Client: What are we starting with, and how does it sit?

Consultant: Give me the sequences, bearing in mind that every structure and outcome here is computed and none has been tested experimentally.

Client: The target is endoribonuclease YbeY from a candidate division WOR-3 bacterium: MLSARRWFQESFTPTKTRGIMGSPNRRNKLQLCIFGTRDRRLKQEISRLLHRLQPVITPRLPPGEINIIFVSNRKITELNRRFLGRNRPTDVLSFPLTQVRTGPGCGWVVGEIYISREQARLQAKAAGIRLHTELLQLVRHGLLHLAGFSHREMNRLP

The starting design is an 88-residue minibinder: MNEFERQKFKFYERIFKLLEKFLKKKKASKEVRKRLKEFRKILKKFRKLLEKGGDYDSVIELIFGLRSIFSKIKEDFKNDEEFFKLFR

A model of the two together, with the target as the first chain:
Amino acid sequence: MLSARRWFQESFTPTKTRGIMGSPNRRNKLQLCIFGTRDRRLKQEISRLLHRLQPVITPRLPPGEINIIFVSNRKITELNRRFLGRNRPTDVLSFPLTQVRTGPGCGWVVGEIYISREQARLQAKAAGIRLHTELLQLVRHGLLHLAGFSHREMNRLP
Amino acid sequence: MNEFERQKFKFYERIFKLLEKFLKKKKASKEVRKRLKEFRKILKKFRKLLEKGGDYDSVIELIFGLRSIFSKIKEDFKNDEEFFKLFR
Repeated sequence: MLSARRWFQESFTPTKTRGIMGSPNRRNKLQLCIFGTRDRRLKQEISRLLHRLQPVITPRLPPGEINIIFVSNRKITELNRRFLGRNRPTDVLSFPLTQVRTGPGCGWVVGEIYISREQARLQAKAAGIRLHTELLQLVRHGLLHLAGFSHREMNRLP
Repeated sequence: MNEFERQKFKFYERIFKLLEKFLKKKKASKEVRKRLKEFRKILKKFRKLLEKGGDYDSVIELIFGLRSIFSKIKEDFKNDEEFFKLFR
């Protein structure tokens, strides 16, 4: 199992958003915004992954957008060291975001997942799997981390 | 890319405005006010970067700088109930 478990953010806002099921009139209360890649097939695969995970992660997260941001290996390593105090390479960073009161028409950003394509490529090669498979595994781990699942719990989920 | 950068700028600009009002109301310490000034400086750099078309890696670095400062302010007010009503 390639490690996407390098991050748990203790600054998670533990929102027990009961009764805030997504709008009854339009359902999927979590939406993805994907940046840093032009790969349309990857974006479609990630969207399908979110759709499969919605029943599991939606009860644990406030409604809004989750941003998935692809960055260089150099940048994610620098971010990890400089701002997060960790001296270890990582393939994924996940951050829940503080929610603020917004005016009408403002979107909520629930959290962000930073992924290194270069690190994922190295891990995929080492594991003998295709890059897209590894990237989807990293996105899955990021989404489950945002929702507060432990690594053990992740192994029992779809 | 410009969409992500604009979204993040608006988000942290809103956080700044809320912090500015909250910290004035609480007559925050000199140290906390200094953190707010740093936050504002990074927002100014962020705005200038957007006006130039942005540089993805530079924007991400500015975002993490803003996040780091905000995290320190959140720690300063970790037991303040009014703070958490603003910043869940």

Consultant: It docks mainly through two helices. On helix 1, Phe4 rests against target Phe35 and Ile69, while Arg14, Ile15 and Leu18 gather around Val100 in a target loop. On helix 3, Ile60 and Phe64 cover a patch formed by target Leu79, Phe83, Phe95 and Tyr114. Binder Lys8 and Arg67 both pair with target Glu112.

Client: Is the variant with p.Ile60Gln and p.Ile63Val expected to bind worse?

Consultant: Yes, worse, with no reliable docking. In helix 3, Ile60 packs against target Leu79 and Tyr114, and Ile63 grazes Tyr114. Polar glutamine may suit that greasy patch poorly, though the substitutions are not separated.

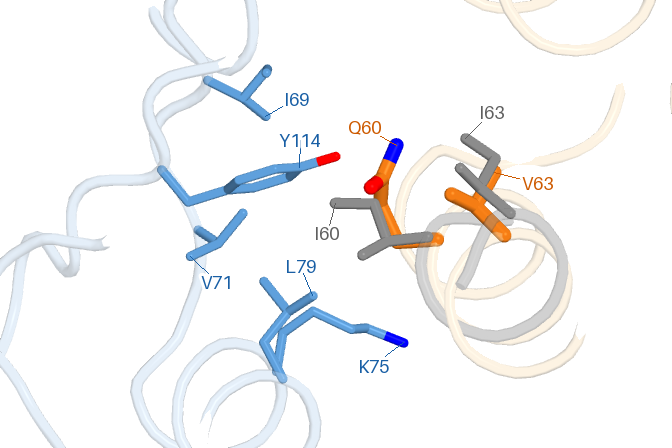
Substitutions p.Ile60Gln and p.Ile63Val near target Leu79 and Tyr114, with old side chains gray, new ones orange and target residues blue. Each close-up shows one of several predicted models, with close polar atoms joined by dashes; the text goes by what most predictions agree on, which may be fewer bonds.

Client: Does pairing p.Phe11Arg with p.Arg67Pro gain or lose predicted affinity?

Consultant: It loses affinity, and the placement becomes uncertain. Phe11, on helix 1, only brushes the target loop, whereas Arg67 contacts target Phe95 and Glu112. Proline removes that charge and may distort helix 3, but either substitution could contribute.

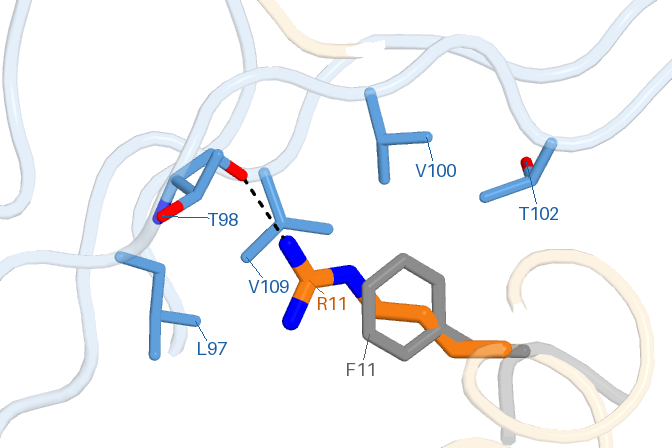
Substitution p.Phe11Arg beside target Leu97, Thr98 and Val100.

Client: Do p.Glu61Asp and p.Leu86Glu together hurt binding?

Consultant: No, they are predicted to help greatly, and this becomes the parent sequence. The shorter Asp61 keeps its salt bridge to target Lys75 but loses Arg82 and Phe83 here. On helix 4, Glu86 hydrogen-bonds to target Thr102, where leucine only skimmed the loop. That bond may help, but neither substitution is tested alone.

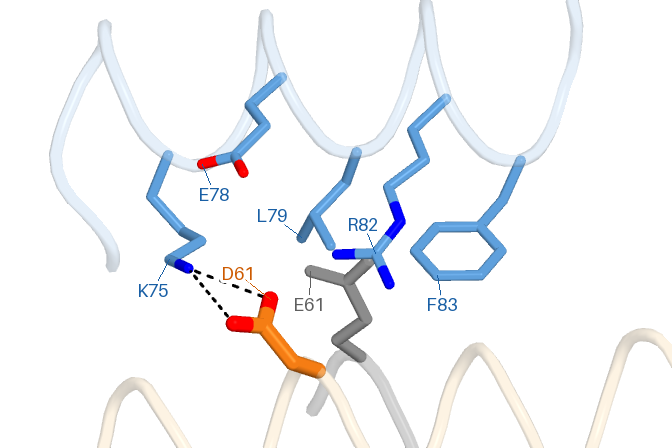
Substitution p.Glu61Asp facing target Lys75, Glu78 and Arg82.

Client: Is p.Phe11Tyr going to weaken binding?

Consultant: No, predicted binding is far better, so it joins the parent sequence. Phenylalanine now rests on target Leu97. Tyrosine keeps that contact, adds Val100 and Thr102, and hydrogen-bonds to the Thr98 backbone. Its hydroxyl probably anchors the loop while the ring preserves the packing.

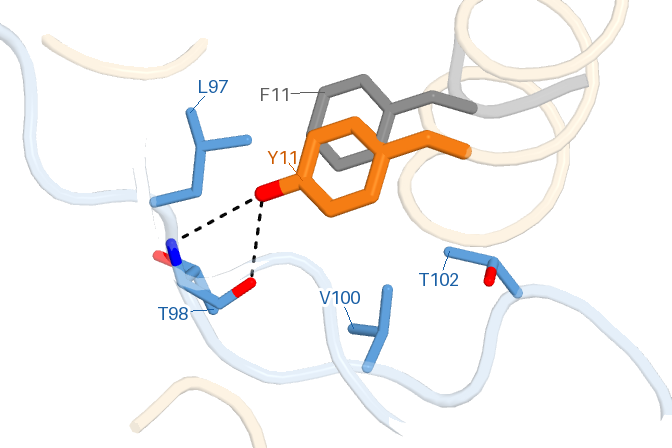
Substitution p.Phe11Tyr among target Leu97, Thr98, Val100 and Thr102.

Client: Explain whether p.Arg14Met with p.Phe70Gly gains or loses affinity.

Consultant: It loses much of its predicted affinity and finds no convincing fit. Arg14 lies against target Val100 and Thr102 and bonds to the Arg101 backbone, while Phe70 covers target Thr98. Glycine removes that ring and may loosen helix 3, though the effects cannot be separated.

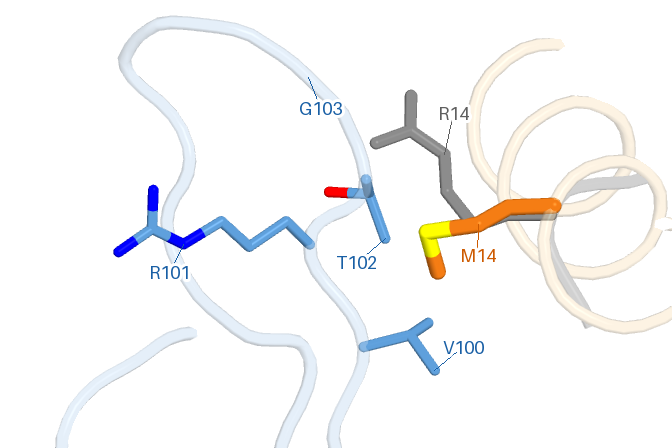
Substitution p.Arg14Met overlaid on the earlier pose, near target Val100 and Arg101.

Client: Does p.Arg14Asn hurt?

Consultant: No, modelled binding is essentially unchanged, and the parent sequence stays. Asparagine gives up the packing but still bonds to the backbone of target Arg101, so arginine's length and charge appear dispensable.

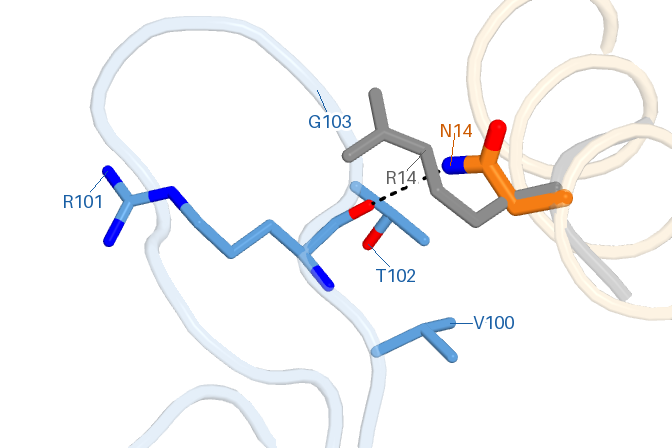
Substitution p.Arg14Asn beside target Val100, Arg101 and Thr102.

Client: Will p.Arg67Val bind worse?

Consultant: Yes, far worse in the prediction, with no dependable pose. Arginine lays its long chain on target Phe95 and pairs its tip with Glu112. Short, uncharged valine probably cannot do either job.

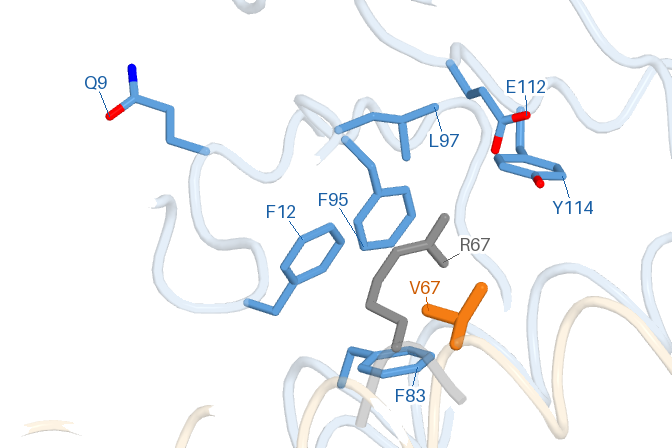
Substitution p.Arg67Val near target Phe95 and Glu112.

Client: Is affinity gained or lost with p.Tyr56Ile and p.Lys78Phe?

Consultant: The predicted loss is large. Tyr56, on helix 3, packs on target Phe35 and Gly36 and bonds to the target's Phe70 backbone, whereas isoleucine merely grazes Ile69. Binder loop position 78 makes no lasting contact either way, so losing tyrosine is the likelier cause.

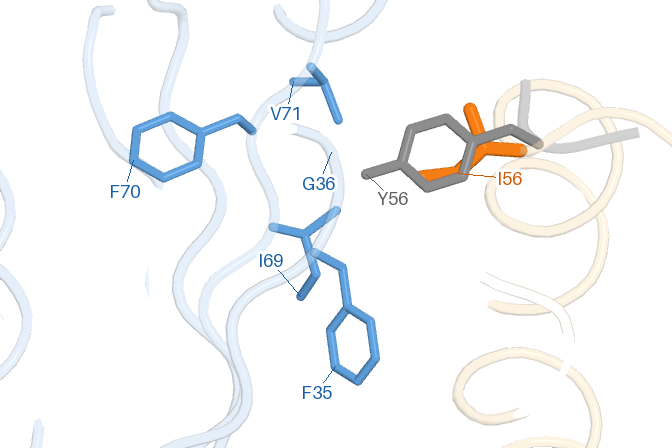
Substitution p.Tyr56Ile near target Phe35, Gly36 and Phe70.

Client: Do p.Glu75Met and p.Arg88His harm binding?

Consultant: No, it is expected to stay about level. Position 75, on helix 3, has no stable target contact with either residue. At the binder's tail, histidine only brushes target Thr98 and Gln99, much as arginine does.

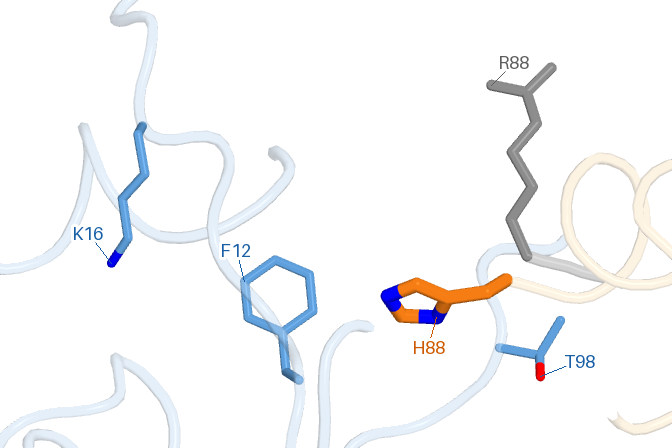
Substitution p.Arg88His near target Lys16 and Thr98.

Client: Is p.Glu75Tyr going to bind worse?

Consultant: No, about equally in the model, so the parent sequence again stands. Like glutamate, the ring finds no consistent partner, which suggests this position matters little.

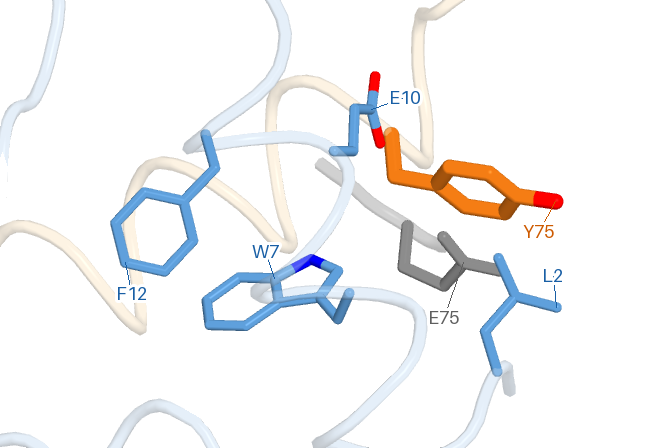
Substitution p.Glu75Tyr with target Trp7, Glu10 and Phe12.

Client: Does p.Arg67Glu gain or lose affinity?

Consultant: It loses heavily in the prediction. The contacts with target Phe95 and Glu112 disappear, and the binder shifts. An acid in place of arginine probably turns attraction to Glu112 into repulsion.

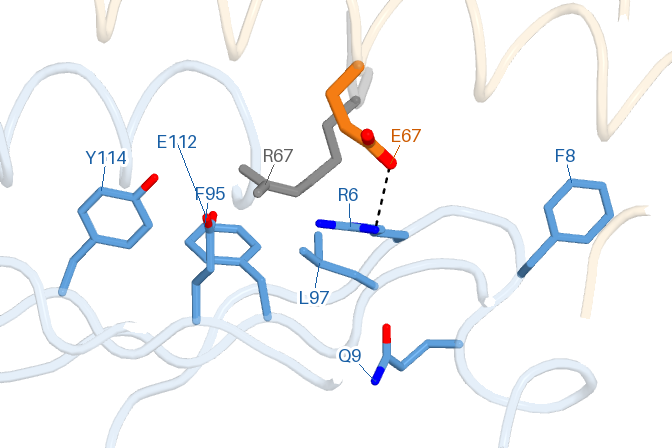
Substitution p.Arg67Glu near target Phe95 and Glu112.

Client: Does combining p.Lys10Glu and p.Arg14Ile hurt?

Consultant: No, predicted binding holds about steady, and neither is kept. Ile14 leaves the target loop and packs on target Trp7, Phe8 and Phe12. Glu10 also meets Phe12, where lysine only skimmed Thr102. The new packing may offset the lost backbone bond.

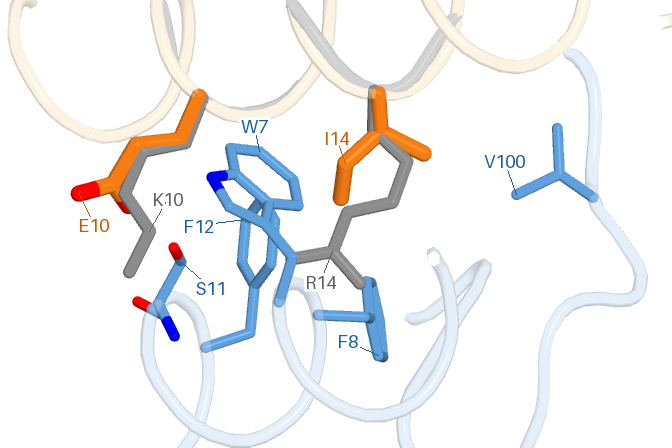
Substitutions p.Arg14Ile and p.Lys10Glu near target Trp7, Phe8 and Phe12, with the old binder overlaid on the new pose.

Client: Will the variant with p.Tyr56Leu and p.Arg67Asn bind worse?

Consultant: Yes, it is predicted to be much worse. Leu56 packs on target Ile69 but loses tyrosine's contacts, including the backbone bond. Asn67 gives up target Phe95 and Glu112 and scarcely reaches Trp7. Both losses plausibly matter.

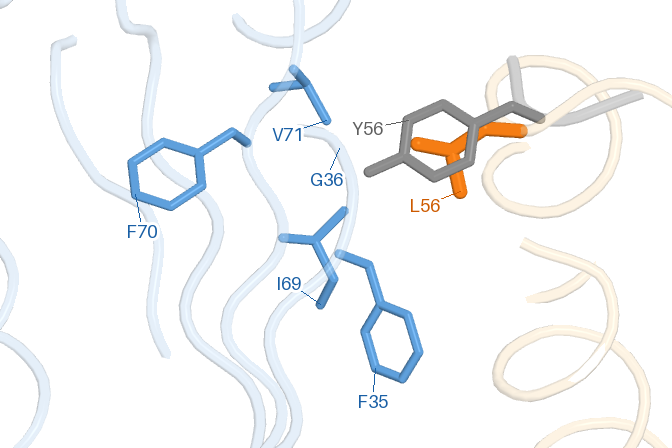
Substitution p.Tyr56Leu near target Phe35, Ile69 and Phe70.

Client: Explain whether p.Lys17Glu plus p.Ser71Asn gains or loses affinity.

Consultant: It gains predicted affinity, and both enter the parent sequence. Position 17, on helix 1, has no lasting target contact before or after, and Asn71, on helix 3, drops serine's faint touch on target Phe12. The contacts do not explain this gain.

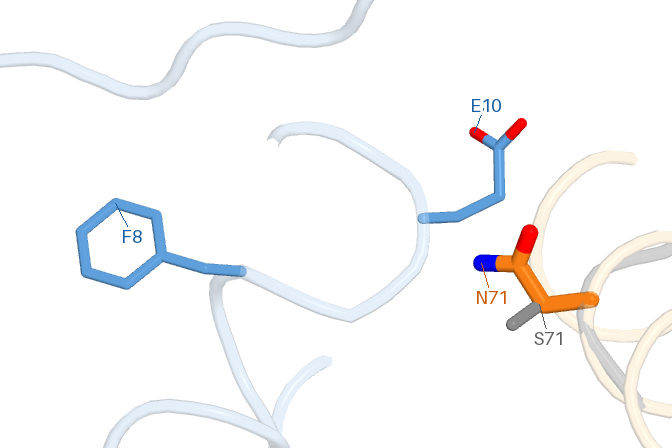
Substitution p.Ser71Asn with target Phe8 and Glu10.

Client: Do p.Glu13Phe and p.Lys85Glu hurt binding?

Consultant: Yes, badly in the prediction, leaving no trustworthy pose. Neither Glu13 on helix 1 nor Lys85 on helix 4 holds the target in the parent sequence, so lost contacts cannot account for it.

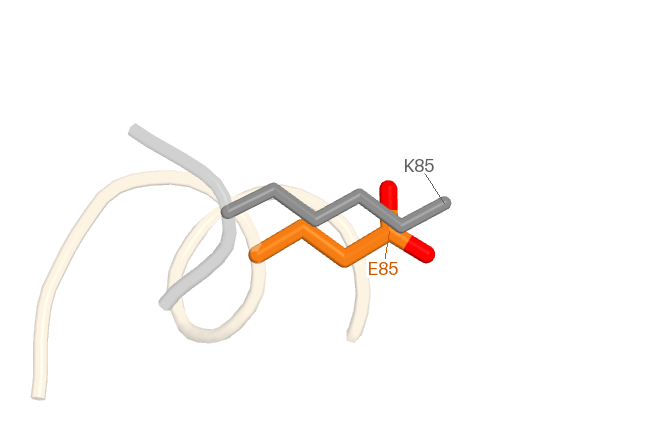
Substitution p.Lys85Glu overlaid on the earlier pose, with no target residue close enough to draw.

Client: Is p.Glu13Phe with p.Leu18Ala going to bind worse?

Consultant: Yes, far worse as modelled, and docking is again uncertain. Alanine probably sacrifices Leu18's packing on target Val100. However, Phe13 appears in both this step and the previous one, so it is also a suspect.

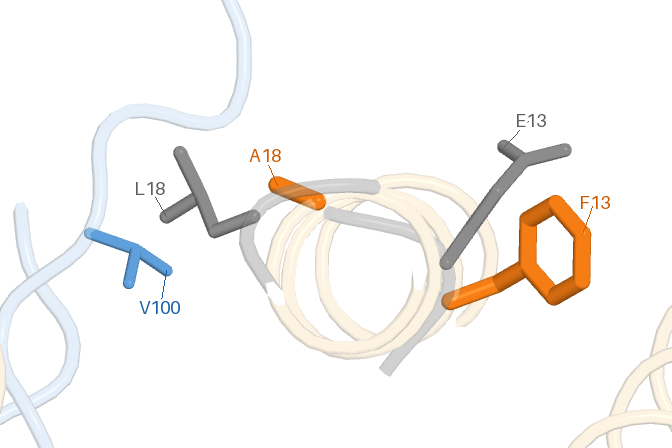
Substitutions p.Leu18Ala and p.Glu13Phe overlaid on the earlier pose, with target Val100.

Client: Does p.Gln7Asn with p.Arg14Asn gain or lose affinity?

Consultant: It loses predicted affinity, and the binder shifts. Gln7, on helix 1, bonds to target Glu65 and packs on Val109, while the shorter asparagine only grazes Cys106. Asn14 keeps its backbone bond and was neutral in an earlier parent sequence, which points to position 7.

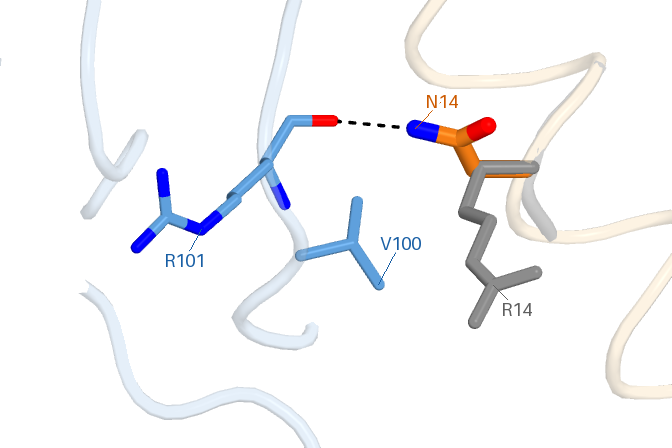
Substitution p.Arg14Asn near target Val100 and Arg101, with the old binder overlaid on the new pose.

Client: Which design comes out best?

Consultant: It carries p.Phe11Tyr, p.Lys17Glu, p.Glu61Asp, p.Ser71Asn and p.Leu86Glu: MNEFERQKFKYYERIFELLEKFLKKKKASKEVRKRLKEFRKILKKFRKLLEKGGDYDSVIDLIFGLRSIFNKIKEDFKNDEEFFKEFR

Its interface is confidently modelled, and it is predicted to bind far better than the starting design.

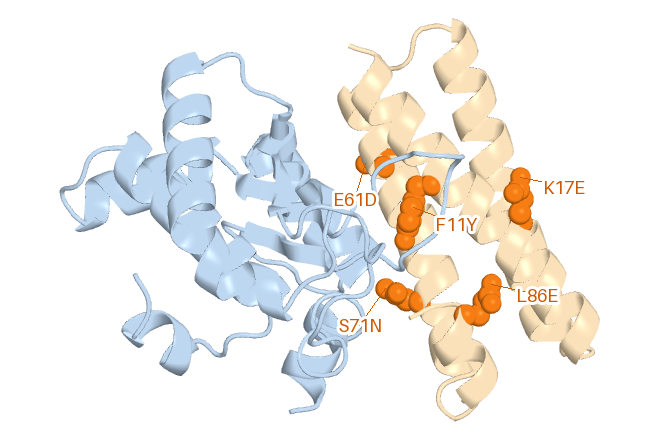
The whole final complex, with the target pale blue, the binder pale orange and side chains that differ from the start as orange spheres.

Client: So what does this target want from a binder?

Consultant: The predictions favor tyrosine at binder position 11, packing against the target loop and bonding to its backbone, and a long, positive arginine at 67, spanning target Phe95 and Glu112. Those have the clearest support. Paired substitutions suggest keeping Tyr56 for its ring and backbone bond, Gln7 for its reach, and hydrophobic Ile60, Leu18 and Phe70. Phe4 and Phe64 also pack in the final model but remain untested. An acid at 61 complements target Lys75 and Arg82, both of which Asp61 reaches in that model.

Positions 14 and 75 tolerate some variety. The predictions argue against short or acidic residues at 67, aliphatic replacements at 56, glycine or proline in helix 3 and, tentatively, phenylalanine at 13.